# Designing a minibinder for a CopG family transcriptional regulator

How can a small helical protein recognize a surface where acids, bases, aromatic rings and leucines lie side by side? Covering nonpolar atoms is generally favorable, but each polar group taken out of water needs a new partner. A site on a CopG family transcriptional regulator poses this problem for a 70-residue minibinder.

Target sequence: MKRMGEKDRKVRSDKKVDVKPTMSLELKDLLYHFAHLSEEPVKDAAQRLIEKAVTHELIIASIRKWFRRDYHRPNTITAGYSDRPKLKITMKGETGKVTIKFPQESYDTLCNLAHALDITPTSTAAVLIKMTLYNKDFMDEYIRFYLRHLEPRKIEAINKLLKL

Starting binder: DLELYERAYDEFLRLAAERADDPELPDAIELYAEFFRFYGRRHRENGGWDDDEREEFREQSARNIARLRQ

Modelled complex:
């Protein structure tokens, strides 16, 4: 019974799940500079990018051609087909890992998308970081809704960094 | 934390001064200066870095410095 008491609930609610995607050093560098310009640690910026990406219609539309299984969201199912190819992320040059920490609910959502893509949650995280940082329409919306508080010079620096 | 920060920042400043005449570097130097300002401010405001922030700083400061040496 001890593992089922309030202590177990507190530990579960406070504990984050570590995901350590591998990505090119170029993408890692881009993520790190994006994070510091956004005035938050890399782990927090990466977490939020992924959390917003997994339900973003432009992101989903761009990757649904690789859905090998259905992607279930609360009010939407995006069809998958088992004969589709697996998504391959292209890594140019040297690679490194980035530690990203998710609340359990966010991790479960990442796993649902990974299941639809028929790849690992770790690979899915790397894909989503790449797609968000390189997608102009996603990033314009993200900046407008979540980074509106930044000084104009920081927003300009982000636009320059990401070539928006 | 402070010792790691000071060593990396001093090396950055030294390299930035050595490379001041390179017309391709001003944007990179400005970006790296913002990086150091962020981590310096964060250390000051929070009384240090957590383990993740320390590793983030260590990795990225090393990459920034390596690029200025090229």
């Amino acid at each position: 019974m001890k593992r089922m008491g309030e202590k177990d609930r507190k530990v579960r609610s406070d504990k984050k799940v570590d995901v350590k995607p591998t990505m090119s050093l170029e993408l890692k560098d881009l993520l790190y500079h994006f994070a510091h310009l956004s005035e938050e640690p890399v782990k927090d910026a990466a977490q939020r990018l992924i959390e917003k990406a997994v339900t973003h219609e432009l992101i989903i539309a761009s990757i649904r051609k690789w859905f090998r299984r259905d992607y279930h969201r609360p009010n939407t199912i995006t069809a998958g087909y088992s004969d589709r190819p697996k998504l391959k992320i292209t890594m140019k040059g040297e690679t490194g890992k980035v530690t990203i920490k998710f609340p359990q609910e966010s991790y479960d959502t990442l796993c649902n998308l990974a299941h639809a893509l028929d790849i690992t949650p770790t690979s899915t995280a790397a894909v989503l970081i790449k797609m968000t940082l390189y997608n102009k329409d996603f990033m314009d919306e993200y900046i407008r809704f979540y980074l509106r508080h930044l000084e104009p010079r920081k927003i300009e620096a982000i636009n320059k960094l990401l070539k928006l | 934390d402070l010792e790691l920060y000071e060593r990396a920042y001093d090396e950055f400043l030294r390299l930035a001064a050595e490379r001041a005449d390179d017309p391709e570097l001003p944007d990179a130097i400005e970006l790296y200066a913002e990086f150091f300002r962020f981590y310096g401010r964060r250390h000051r405001e929070n009384g240090g870095w957590d383990d993740d922030e320390r590793e983030e700083f260590r990795e990225q400061s090393a990459r920034n410095i390596a690029r200025l040496r090229q």

The structures and outcomes here are all computed, so each verdict reflects a modelled interface and not a laboratory measurement.

The binder meets the target with helix 2, helix 3 and the loop between them. Each trial makes one change to the working design, the best sequence so far, and is judged against it.

## Helix 2 and the target's histidines

The first trial, F35->S in helix 2, is predicted to improve binding. The phenylalanine rests against target H36, with a backbone hydrogen bond to it. Serine stays against H36 and hydrogen-bonds to both target H33 and H36. Binder Y39 also gains contact with target H36, while a few helix 3 contacts disappear. A small hydroxyl group probably suits the histidines and leaves room for its neighbors. S35 joins the working design.

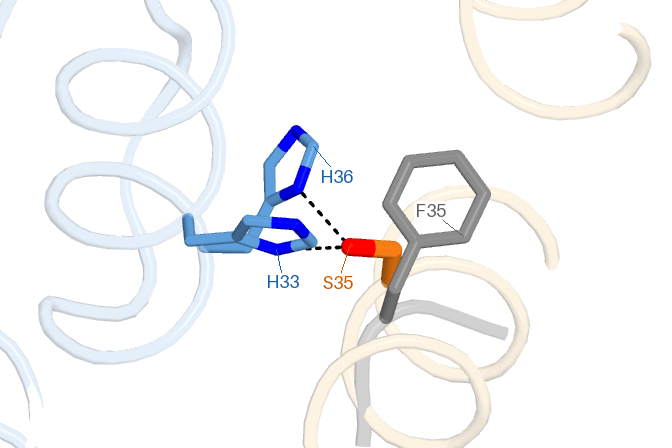
F35->S beside target H33 and H36, with the old side chain gray, the new one orange and target residues blue. These views use one predicted model apiece and draw its polar contacts as dashes; a bond that most other predictions lack is treated as absent in the text.

At the same position, S35->D is strongly disfavored by the calculation. Aspartate hydrogen-bonds to the same two histidines, so the contacts do not explain the result. One possibility is the cost of stripping water from a charged group. Serine stays.

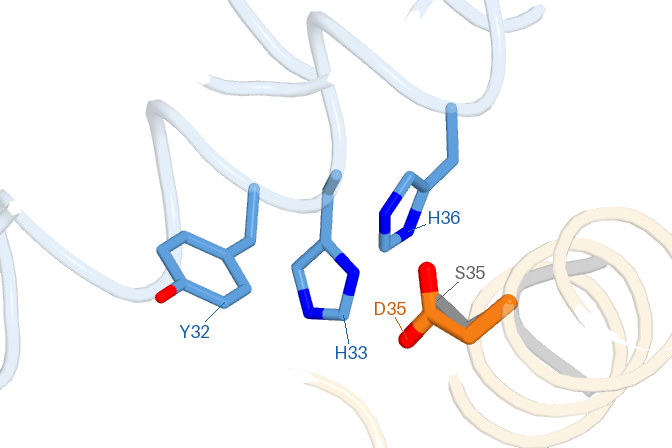
S35->D with target Y32, H33 and H36.

One helical turn away, L31->M is expected to give a weaker binder. Leucine touches target H33, L37 and L161, whereas methionine reaches only H33. The branched side chain seems to fit the two target leucines better, and it is retained.

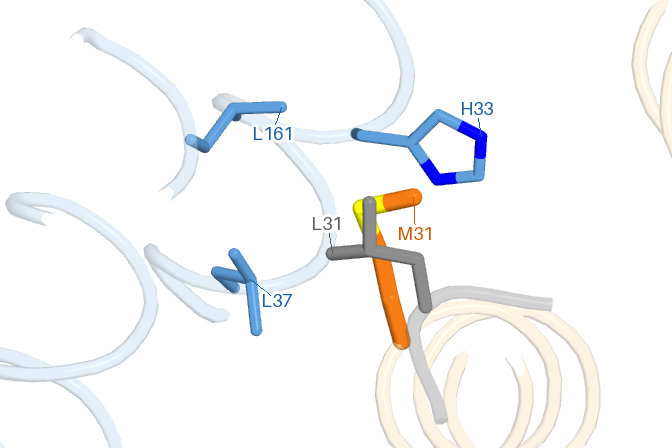
L31->M with target H33, L37 and L161.

Shortening a helix 2 acid, E34->D, is predicted to be harmless but brings no gain. Both side chains lie against target L37 and form a salt bridge with target R153. Only glutamate also pairs with target K154, which suggests that this second bridge is dispensable. The working design keeps E34.

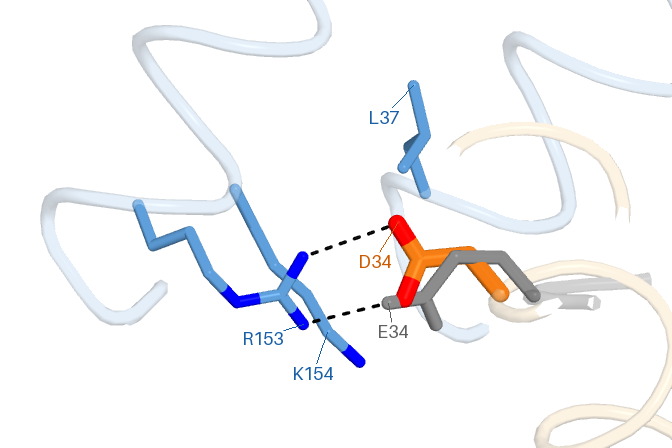
E34->D with target L37, R153 and K154.

## The flanks of the site

In helix 3, R63->T is predicted to destabilize the complex greatly. Arginine lies against target L25 and forms a salt bridge with target D29. Threonine, short and neutral, finds no lasting partner, so the loss probably reflects reach, charge or both.

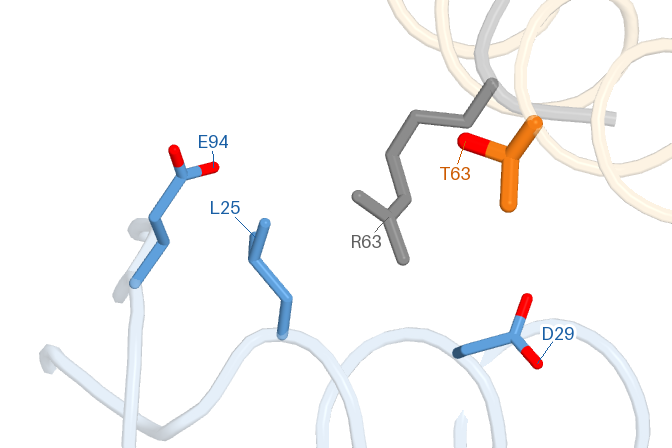
R63->T with target L25, D29 and E94.

The helix 2 change F38->L is expected to make a far weaker binder. The phenylalanine ring spans target H36 and the adjoining loop residues E39, E40 and P41. With leucine, the binder cannot be placed reliably, so its contacts are unknown. A broad, flat ring may be needed to cover this stretch.

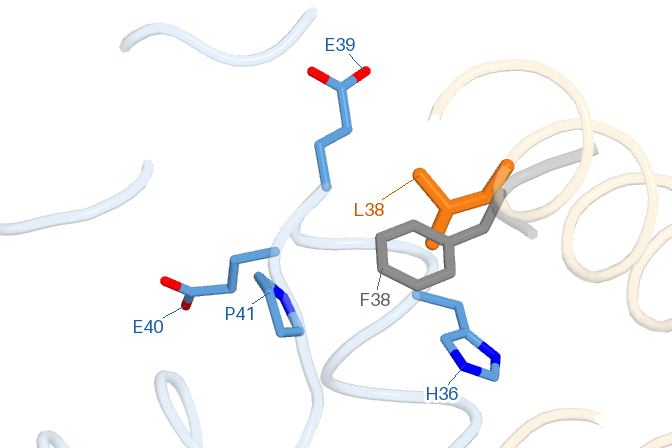
F38->L with target H36, E39, E40 and P41.

The calculation heavily disfavors E34->L. Leucine keeps the contact with target L37 and adds target H36, but gives up the salt bridges to target R153 and K154. It apparently offers these basic residues nothing in place of the acid.

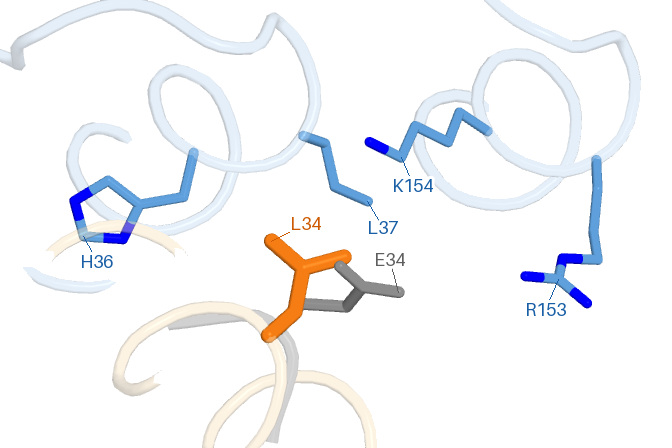
E34->L with target H36, L37, R153 and K154.

In the binder's loop, D50->L is predicted to be very harmful. Aspartate forms a salt bridge with target K43, which leucine cannot do. The variant has no trustworthy modelled arrangement, so the importance of that charge pair is an inference.

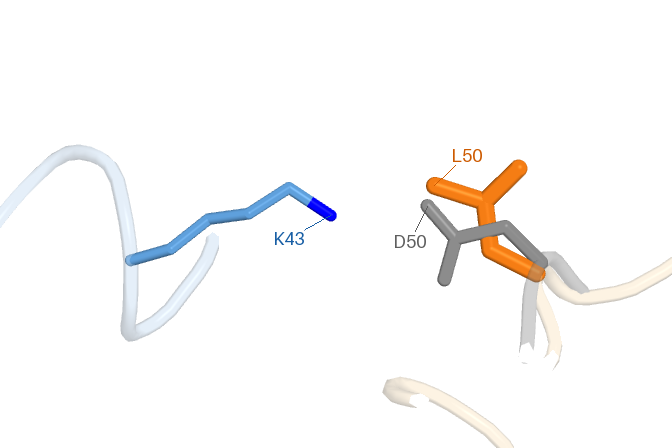
D50->L laid onto the working design's pose, beside target K43.

Reversing a charge with R63->E is predicted to impair binding severely. Glutamate only grazes target L25 and loses the bridge to target D29, which it would tend to repel. Binder S35 also stops packing against target H36. Together with the threonine result, this points to a need for a long, positive side chain.

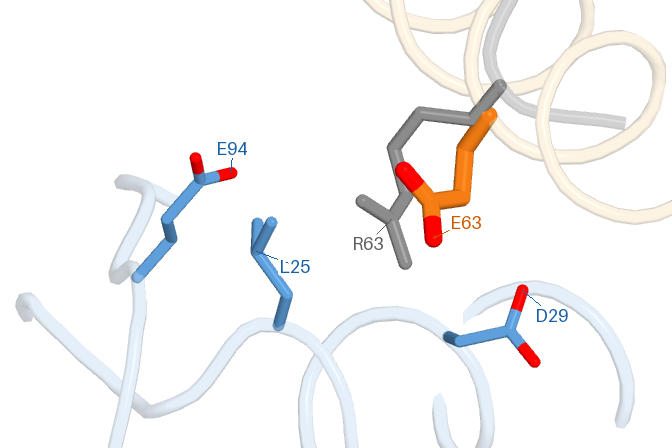
R63->E with target L25, D29 and E94.

Also in helix 3, E59->S is predicted to destabilize the complex. Glutamate pairs with target K28, while serine makes no consistent contact, probably because it lacks both length and charge. None of these flank changes is carried forward.

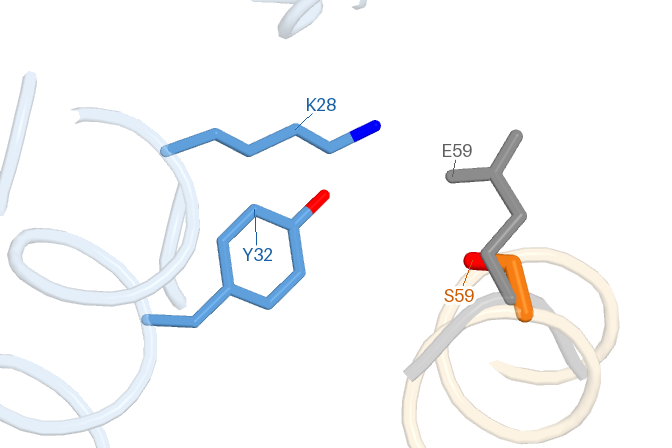
E59->S with target K28 and Y32.

## The helix ends beside the binder's loop

Removing a hydroxyl from helix 2, Y39->F, is predicted to be neutral. The ring still lies against target H36 but loses its hydrogen bond, and binder E56 gains one to that histidine. The tyrosine's bond may be either unimportant or replaceable. Y39 remains.

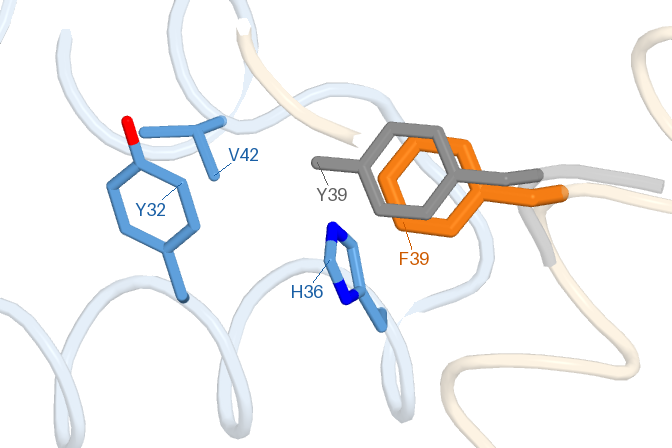
Y39->F with target Y32, H36 and V42.

A much weaker binder is expected from D52->W, near the start of helix 3. Aspartate bridges to target K43 and K101, whereas the tryptophan variant yields no dependable model of the complex. Lost charge and added bulk are both plausible causes, and D52 is kept.

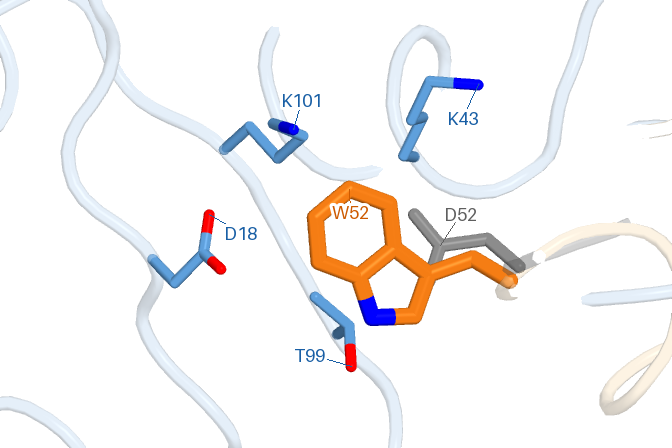
D52->W with target D18, K43, T99 and K101.

## Along the target helix from Y32 to L37

The helix 3 change Q60->L is favored by the calculation. In the working design, glutamine lies against target Y32 alone. Leucine covers both target Y32 and H33, although binder F38 loses touch with target P41. A compact nonpolar group seems to suit these two rings, and L60 is carried forward.

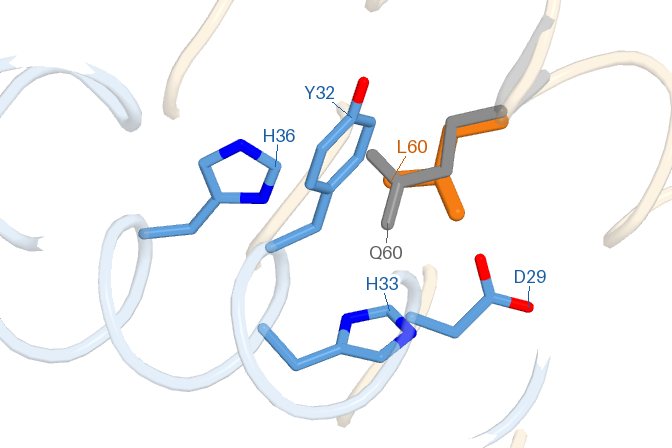
Q60->L with target D29, Y32, H33 and H36.

Enlarging that residue, L60->F, is predicted to impair binding. Phenylalanine keeps target Y32 but loses H33, and binder D27 no longer rests against target K160. Shape appears to matter as well as nonpolar character, so leucine stays.

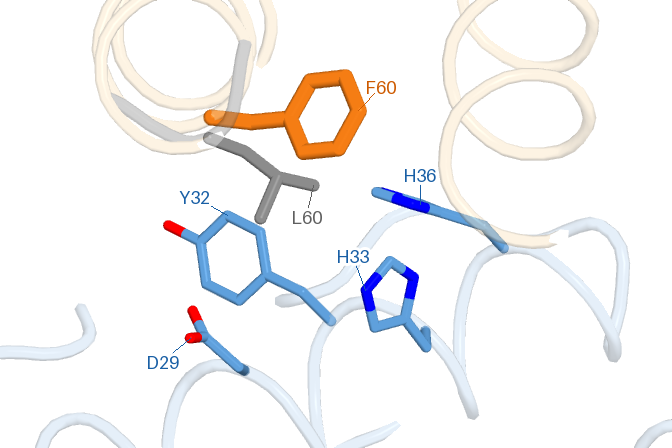
L60->F with target D29, Y32, H33 and H36.

One turn further along helix 3, N64->M is predicted to stabilize the complex. Asparagine only brushes target H33, whereas methionine settles against it, and binder R63 adds packing against target D29. The longer, flexible side chain probably covers more of the histidine ring. M64 enters the working design.

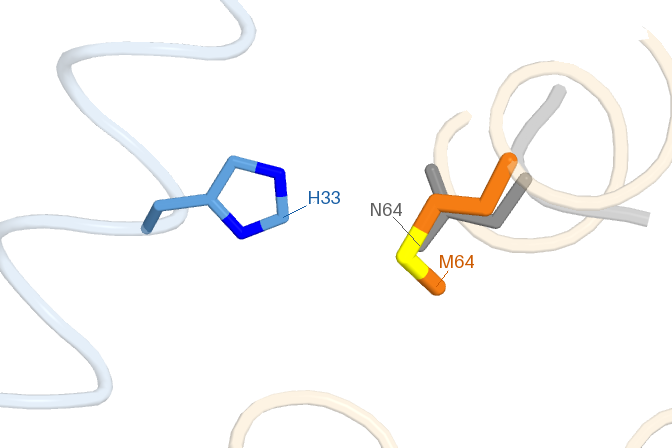
N64->M with target H33.

Back in helix 2, E34->F leaves predicted binding about the same. Glutamate here touches target L37 and bridges to target R153. Phenylalanine trades that bridge for packing across target L37, R153, K154 and A157, and binder E30 gains a salt bridge with target K160. These contacts may repay the lost charge as leucine's did not, although leucine was tried in an earlier working design. E34 is retained.

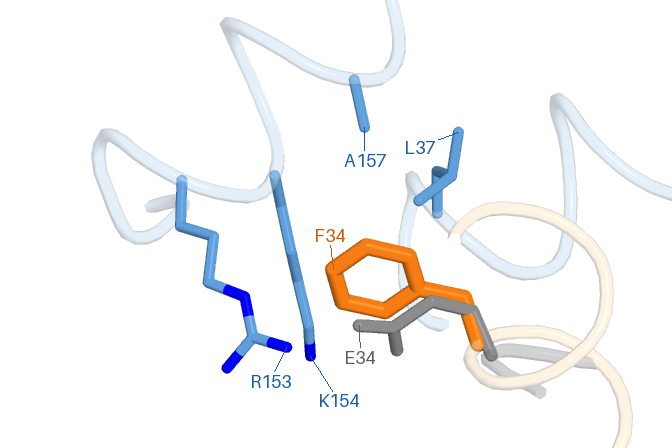
E34->F with target L37, R153, K154 and A157.

## The interface as a whole

The best design carries F35->S, Q60->L and N64->M. It is expected to be a far stronger binder than the starting design, and its interface is modelled with confidence.

Final binder: DLELYERAYDEFLRLAAERADDPELPDAIELYAESFRFYGRRHRENGGWDDDEREEFRELSARMIARLRQ

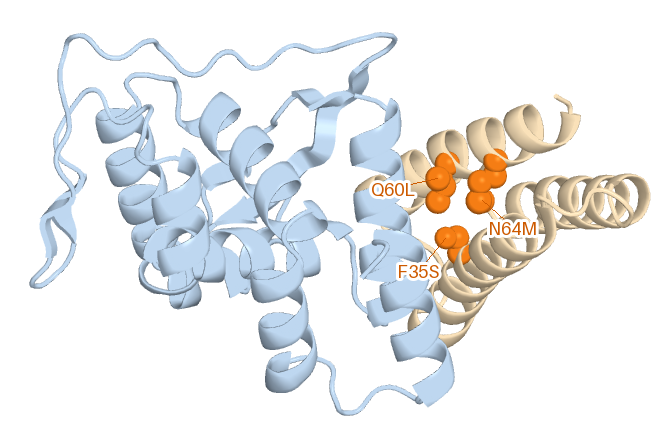
The final complex, with the target pale blue, the binder pale orange and side chains that differ from the start as orange spheres.

At the center, around target Y32, H33, H36 and L37, the predictions favor closely fitted, uncharged side chains. On the binder, that means a small hydrogen-bonding residue at 35, leucines at 31 and 60, methionine at 64, and an aromatic ring at 38 extending over the target's loop.

Around this center, they favor complementary charges: binder acids at 50 and 52 for target K43, an acid at 59 for target K28, and arginine at 63 for target D29. Binder position 39 accepts tyrosine or phenylalanine. Position 34 accepts either acid or phenylalanine, all of which engage target R153.

The predictions argue against aspartate at binder position 35, leucine at 34 or 38, methionine at 31, phenylalanine at 60, and giving up the charges at 50, 52, 59 or 63. Added nonpolar surface is favored only where its shape fits the target.